# Designing a minibinder against monooxygenase YcnE

The target is the monooxygenase YcnE from an unclassified member of the Methanosarcinaceae. The chain used here may be one domain of the protein.

Target sequence: MFIVLAQFKIKPGTKDEFIRLAGPLVMGSRAEVGCLSYELFESTERENVLIIVEKWIDRAVFENHVATAHFEIFGKTAGPLLIEERDVRMYPAYEECQ

The site is mostly helical and spans two stretches of the target, Arg20 to Ala31 and Ala67 to Pro80. The binder is a helical miniprotein of 93 residues.

Starting binder: DEEFFEEFMAVWDKFVELVEAGASTDEQVEVFKKLSEEQQVLFADFYVGYYAYEKNPEGAIPFLEELLKVASEELRKEVEKLLKIVKEKYKNQ

Nothing here is measured in a lab: the structures are predictions, and each outcome is called from how a model rates the computed interface. Each trial makes one or more replacements in the incumbent, the best design up to that point. The first incumbent is the starting binder, which the model cannot place on the target with confidence.

## Binder helices 1 and 3

Trial 1 makes Tyr53Leu in helix 3 and comes out behind in the prediction. A smaller aliphatic side chain replaces an aromatic ring and its hydroxyl. Neither version docks convincingly, so there are no contacts to explain the difference, and Tyr53 stays.

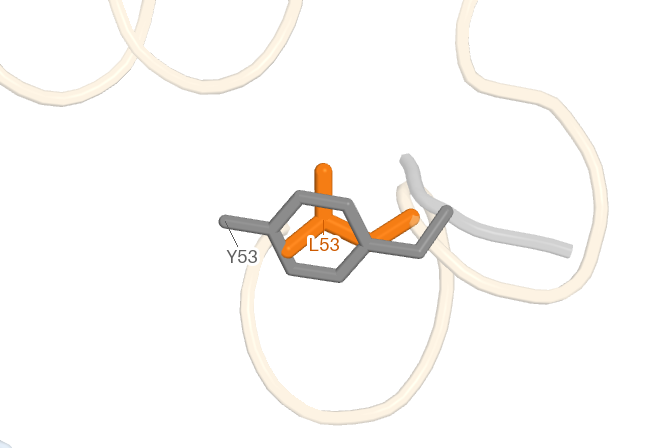
Tyr53Leu, with the old binder laid onto the new pose and no target residue near enough to draw; in the close-ups, old side chains are gray, new ones orange and target residues blue. Each close-up shows one of several predicted models, with close polar atoms joined by dashes; the text follows the consensus of the predictions, so the two can differ.

Trial 2, Asp13Leu + Asp45Met + Tyr53Arg, also falls behind the start. Two carboxylates, in helices 1 and 3, give way to hydrophobic groups, and position 53 gains a positive charge. The placement remains uncertain, and the setback cannot be assigned to any one replacement. None is kept.

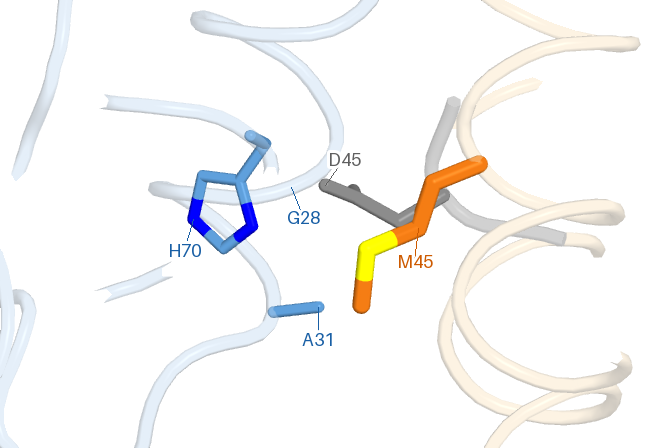
Asp45Met beside target Gly28, Ala31 and His70, with the old binder laid onto the new pose.

With Leu42Val, trial 3 comes out behind. Valine is shorter than leucine and less comfortable in a helix, either of which could matter in helix 3, but without a reliable complex the cause stays open. Leu42 is retained.

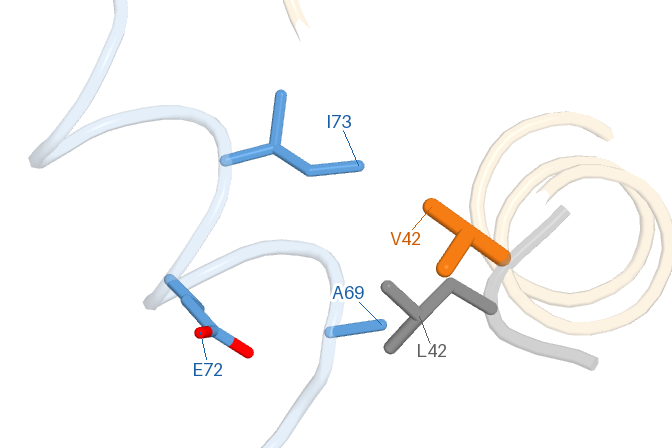
Leu42Val with target Ala69, Glu72 and Ile73.

Trial 4 tries Phe5Asp in helix 1, and the prediction puts it behind the incumbent. A large nonpolar ring becomes a small charged group. Again neither design settles on the target, so no particular contact can be blamed, and the start remains the incumbent.

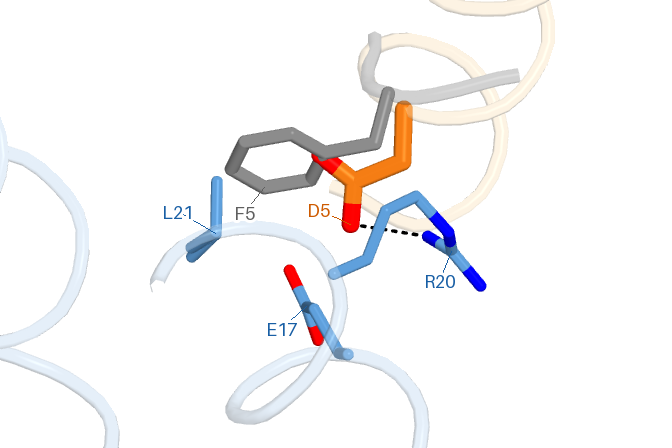
Phe5Asp near target Glu17, Arg20 and Leu21, with the old binder laid onto the new pose.

## Helix 3 beside target Pro24 and Ala69

Trial 5 makes Tyr50Val and comes out ahead in the prediction. The binder now takes up a defined position, with Val50 resting against target Pro24, Gly28 and His70. Proline and glycine present a compact surface with little protruding from it. A plausible reading is that a short hydrophobic side chain covers this surface while letting helix 3 approach more closely than tyrosine allows. This design becomes the incumbent.

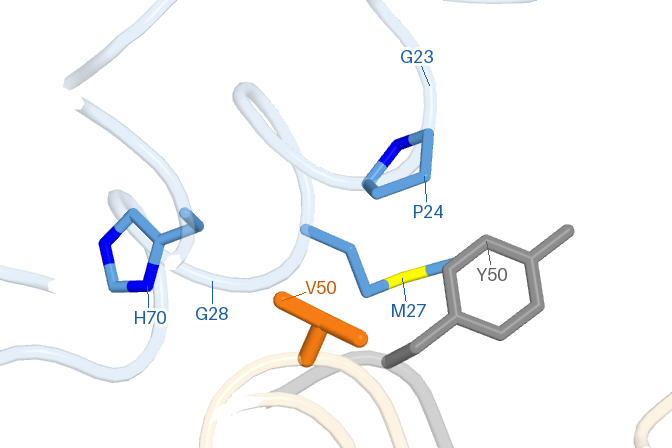
Tyr50Val with target Gly23, Pro24, Met27, Gly28 and His70.

Gly49Thr, in trial 6, finishes about level with the incumbent. Binder Gly49 only grazes target Gly28 and Ala31, and threonine does the same while also brushing His70. Elsewhere, binder Met9 picks up target Leu21, but binder Asp45 and Phe46 lose contact with target Ala69. The gains and losses may cancel, and the replacement is not carried forward.

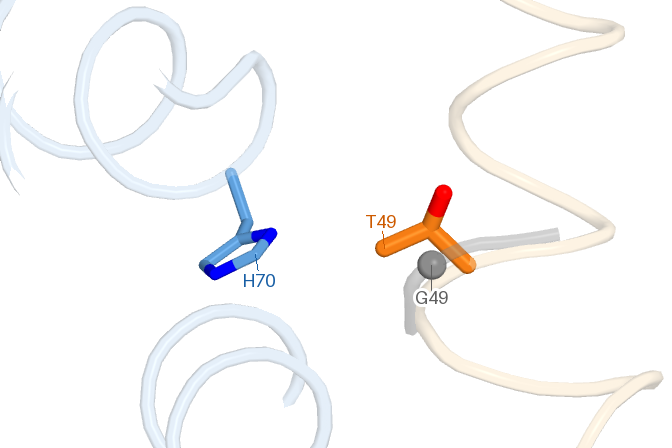
Gly49Thr beside target His70.

In trial 7, Asp45Glu moves the design ahead. Aspartate already lies against target Ala69; glutamate keeps that contact and adds a hydrogen bond to the Ala69 backbone. The charge is unchanged, so the likely advantage is reach, with the extra methylene bringing the carboxylate within range of the main chain. Glu45 joins Val50 in the incumbent.

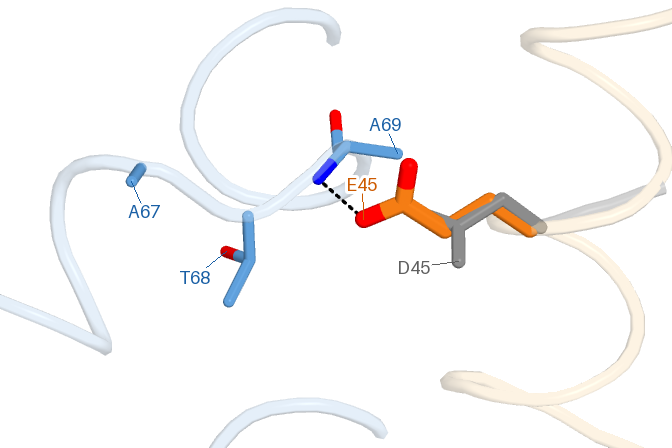
Asp45Glu with target Ala67, Thr68 and Ala69.

Trial 8 combines Glu45Val + Val50Ser + Glu54Trp and comes out far behind. The binder shifts on the target. Val45, whose side chain cannot hydrogen-bond, leaves target Ala69 for Pro24 and Gly28. The small, polar Ser50 only skims Pro24, and Trp54 finds no lasting partner where Glu54 lay against target Ala31.

The shift also breaks the salt bridge between binder Asp13 and target Arg20 and pulls binder Phe46 off target Ala69 and His70. New contacts, from binder Val48 to target Met27 and from binder Ile85 to target Arg30 and Ala31, evidently do not compensate. The replacements cannot be judged separately, and all are dropped.

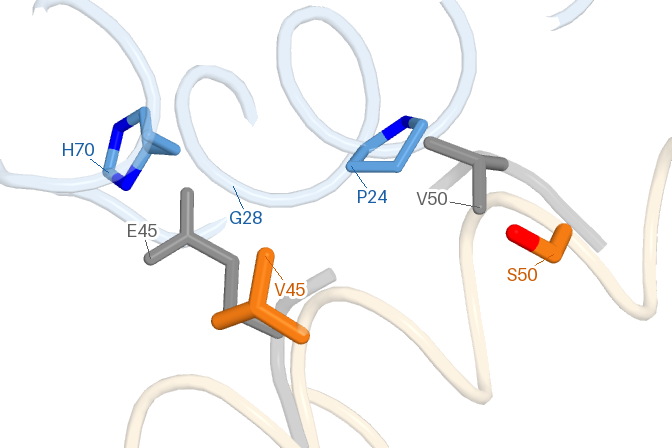
Glu45Val + Val50Ser with target Pro24, Gly28 and His70, the old binder laid onto the new pose.

## Binder position 46 and the Met27 edge

Phe8Leu + Phe46Gly + Lys55Gly leaves trial 9 far behind in the prediction, and the binder no longer docks reliably. In the incumbent, Phe8 leans on target Ile73, Phe46 nestles among target Pro24, Ala69, His70 and Ile73, and Lys55 just reaches target Met27. Losing the Phe46 ring is a natural suspect, but Phe8 shrinks too, and two new glycines may loosen helix 3. The incumbent stands.

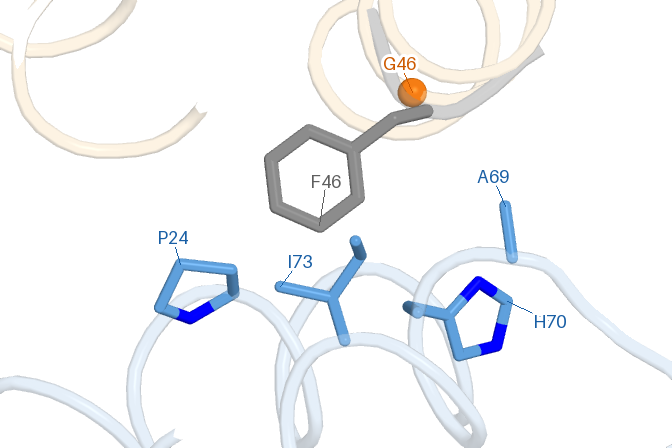
Phe46Gly with target Pro24, Ala69, His70 and Ile73, the variant laid onto the earlier design's pose.

Trial 10 makes Tyr53Ala + Leu67Val + Leu82Gln, in binder helices 3, 4 and 5, and comes out ahead. None of these positions holds a persistent contact with the target before or after. The one gain is that binder Lys55 settles more fully against target Met27. The contacts explain little here; the effect may be indirect, through the way the binder's helices fit together. All three replacements are carried forward, with none singled out.

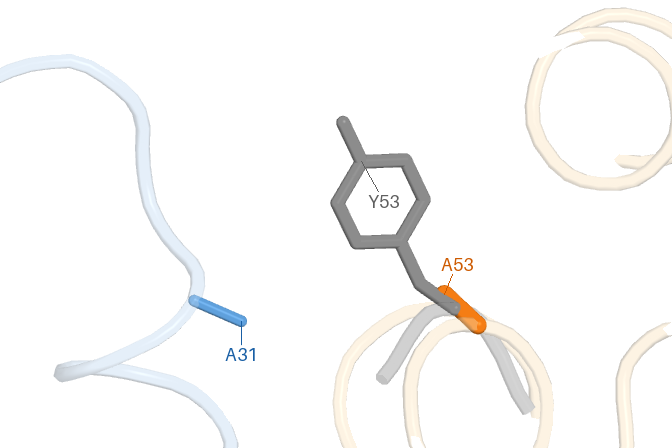
Tyr53Ala near target Ala31.

The prediction puts trial 11, Phe46Asn, far behind. This replacement alone is enough to leave the binder without a dependable position on the target. Phe46 bridges both stretches of the site, meeting target Pro24 on one side and Ala69, His70 and Ile73 on the other. Asparagine is smaller and polar, and presumably cannot fill this largely nonpolar space. The same reasoning fits glycine in trial 9. Phe46 stays.

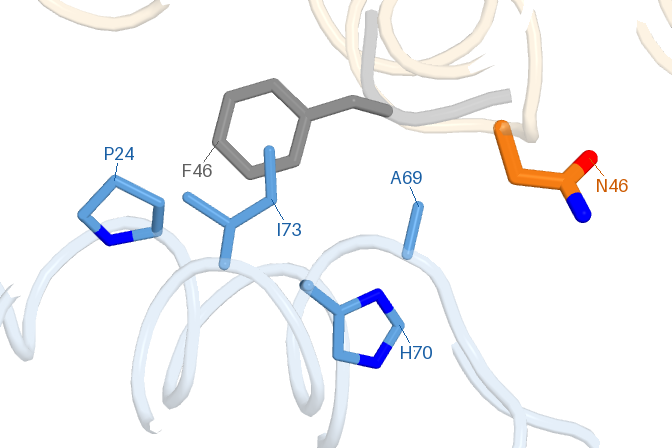
Phe46Asn with target Pro24, Ala69, His70 and Ile73, the variant laid onto the earlier design's pose.

Trial 12, Glu54Gln + Lys55Leu + Tyr90Ala, pulls ahead of the incumbent. Gln54 keeps the contact that glutamate had with target Ala31, and it also lies against target Met27 and hydrogen-bonds to its backbone. An amide can donate a hydrogen bond to a main-chain carbonyl, which a carboxylate cannot, so glutamine plausibly suits this edge. Leu55 gives up the lysine's contact with Met27, and position 90 in helix 5 has no regular target partner either way. The set is adopted, though the share due to Gln54 is not isolated.

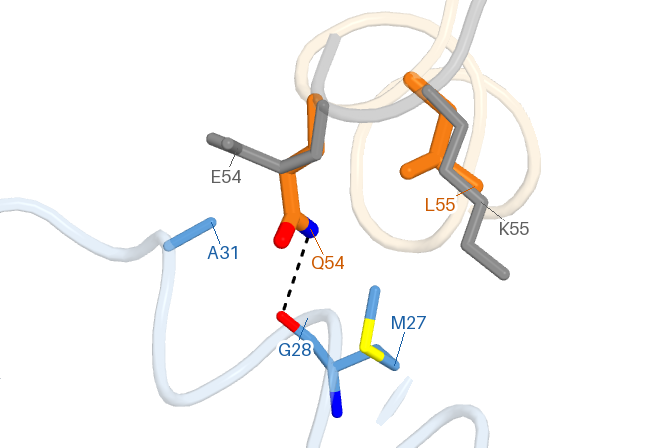
Glu54Gln + Lys55Leu with target Met27, Gly28 and Ala31.

## The target stretch from Ala69 to Pro80

Phe5Tyr brings trial 13 out ahead in the prediction. The ring at binder position 5 still lies across target Glu72, Ile73 and Lys76, and the added hydroxyl forms a hydrogen bond to Glu72. Binder Leu42 also gains contact with Glu72. Tyrosine seems to suit this mixed surface by covering its nonpolar parts while offering a donor to the acid. Aspartate, tried in trial 4 on the starting design, offers neither. Tyr5 enters the incumbent.

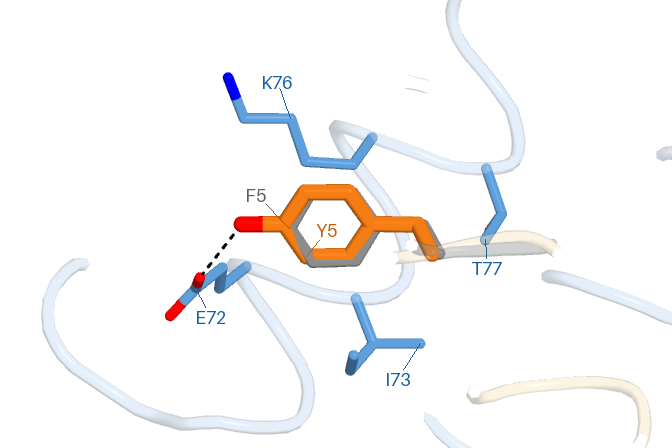
Phe5Tyr with target Glu72, Ile73, Lys76 and Thr77.

Trial 14 makes Glu45Tyr and lands far behind. The hydrogen bond to the target's Ala69 backbone disappears, the tyrosine makes only glancing contact with that residue, and binder Leu42 loses target Glu72. The bulky, stiff ring apparently cannot place a polar group where the flexible glutamate does. Glu45 is kept.

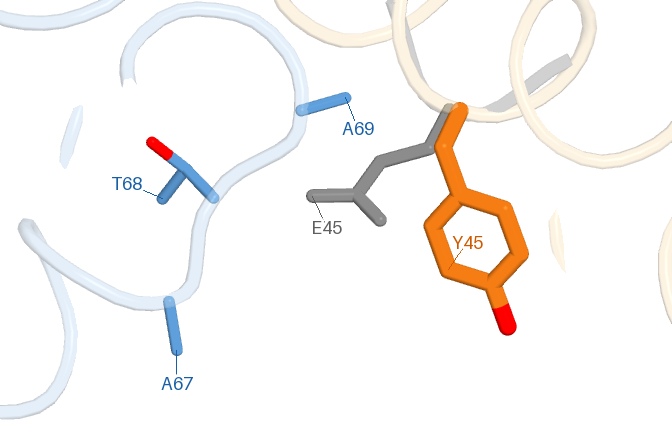
Glu45Tyr with target Ala67, Thr68 and Ala69.

Tyr5Phe + Met9Ile + Glu45Asp, in trial 15, comes out far behind as well. Phe5 keeps the ring contacts but loses the hydrogen bond to target Glu72. Asp45 loses the one to the Ala69 backbone and now only brushes that residue. Where Met9 touches target Ile73 and Thr77, Ile9 touches Leu21 and Thr77, and binder Leu42 again parts from Glu72. Undoing the replacements of trials 7 and 13 probably accounts for some of the drop, leaving the role of Ile9 unclear. The incumbent is unchanged.

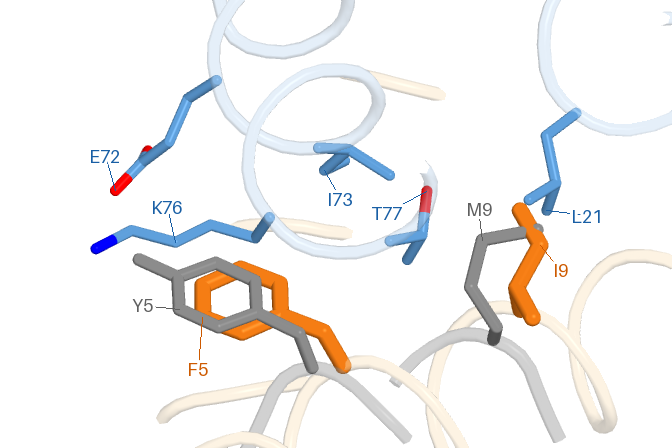
Tyr5Phe + Met9Ile with target Leu21, Glu72, Ile73, Lys76 and Thr77.

Trial 16 makes Glu2Met near the start of helix 1 and comes out roughly even. Methionine rests against target Pro80, which glutamate only grazes. That nonpolar contact lies at the rim of the site and may be too exposed to matter much, so Glu2 stays.

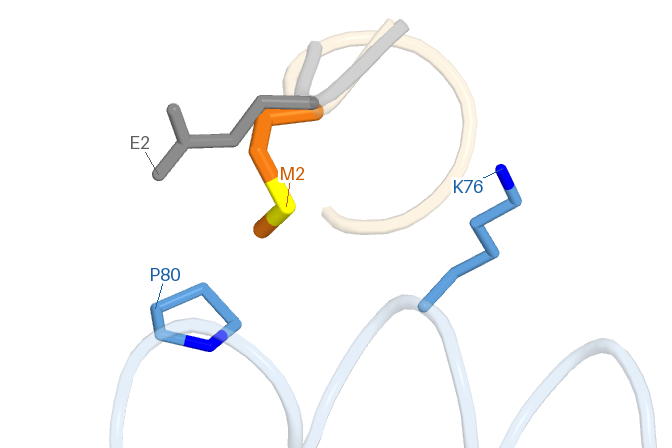
Glu2Met with target Lys76 and Pro80.

## The complete interface

The best design overall is the one from trial 13. It carries Phe5Tyr + Asp45Glu + Tyr50Val + Tyr53Ala + Glu54Gln + Lys55Leu + Leu67Val + Leu82Gln + Tyr90Ala, comes out far ahead of the start, and has a confidently predicted interface.

Final binder: DEEFYEEFMAVWDKFVELVEAGASTDEQVEVFKKLSEEQQVLFAEFYVGVYAAQLNPEGAIPFLEEVLKVASEELRKEVEKQLKIVKEKAKNQ

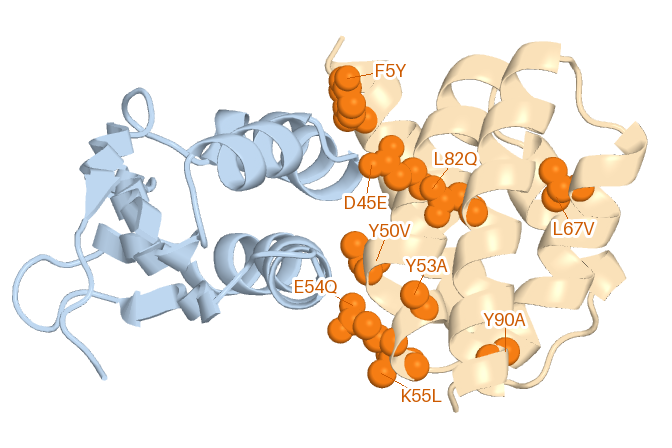
The whole final complex, with the target pale blue, the binder pale orange and the side chains that differ from the start as orange spheres.

## What the target wants from a binder

The predictions favor a hydrophobic center supplied by binder helices 1 and 3. Position 46 calls for a large nonpolar side chain, here phenylalanine, between target Pro24, Ala69, His70 and Ile73. Next to it, a compact valine at position 50 covers target Pro24 and His70. Binder Phe8, Met9 and Leu42 gather around target Ile73, although their individual roles in this pose are less well tested.

Around that center, the predictions favor polar groups with the right reach. Glutamate at binder position 45 hydrogen-bonds to the target's Ala69 backbone, and tyrosine at position 5 to target Glu72. Glutamine at position 54 meets the target's Met27 backbone, and Asp13 pairs with target Arg20, though neither is tested alone.

The computed outcomes argue against a small or polar residue at binder position 46, tyrosine at 50, and either shortening Glu45 or replacing it with tyrosine. Extra contact is not enough in itself: threonine at 49 and methionine at 2 each touch more of the target without a predicted gain.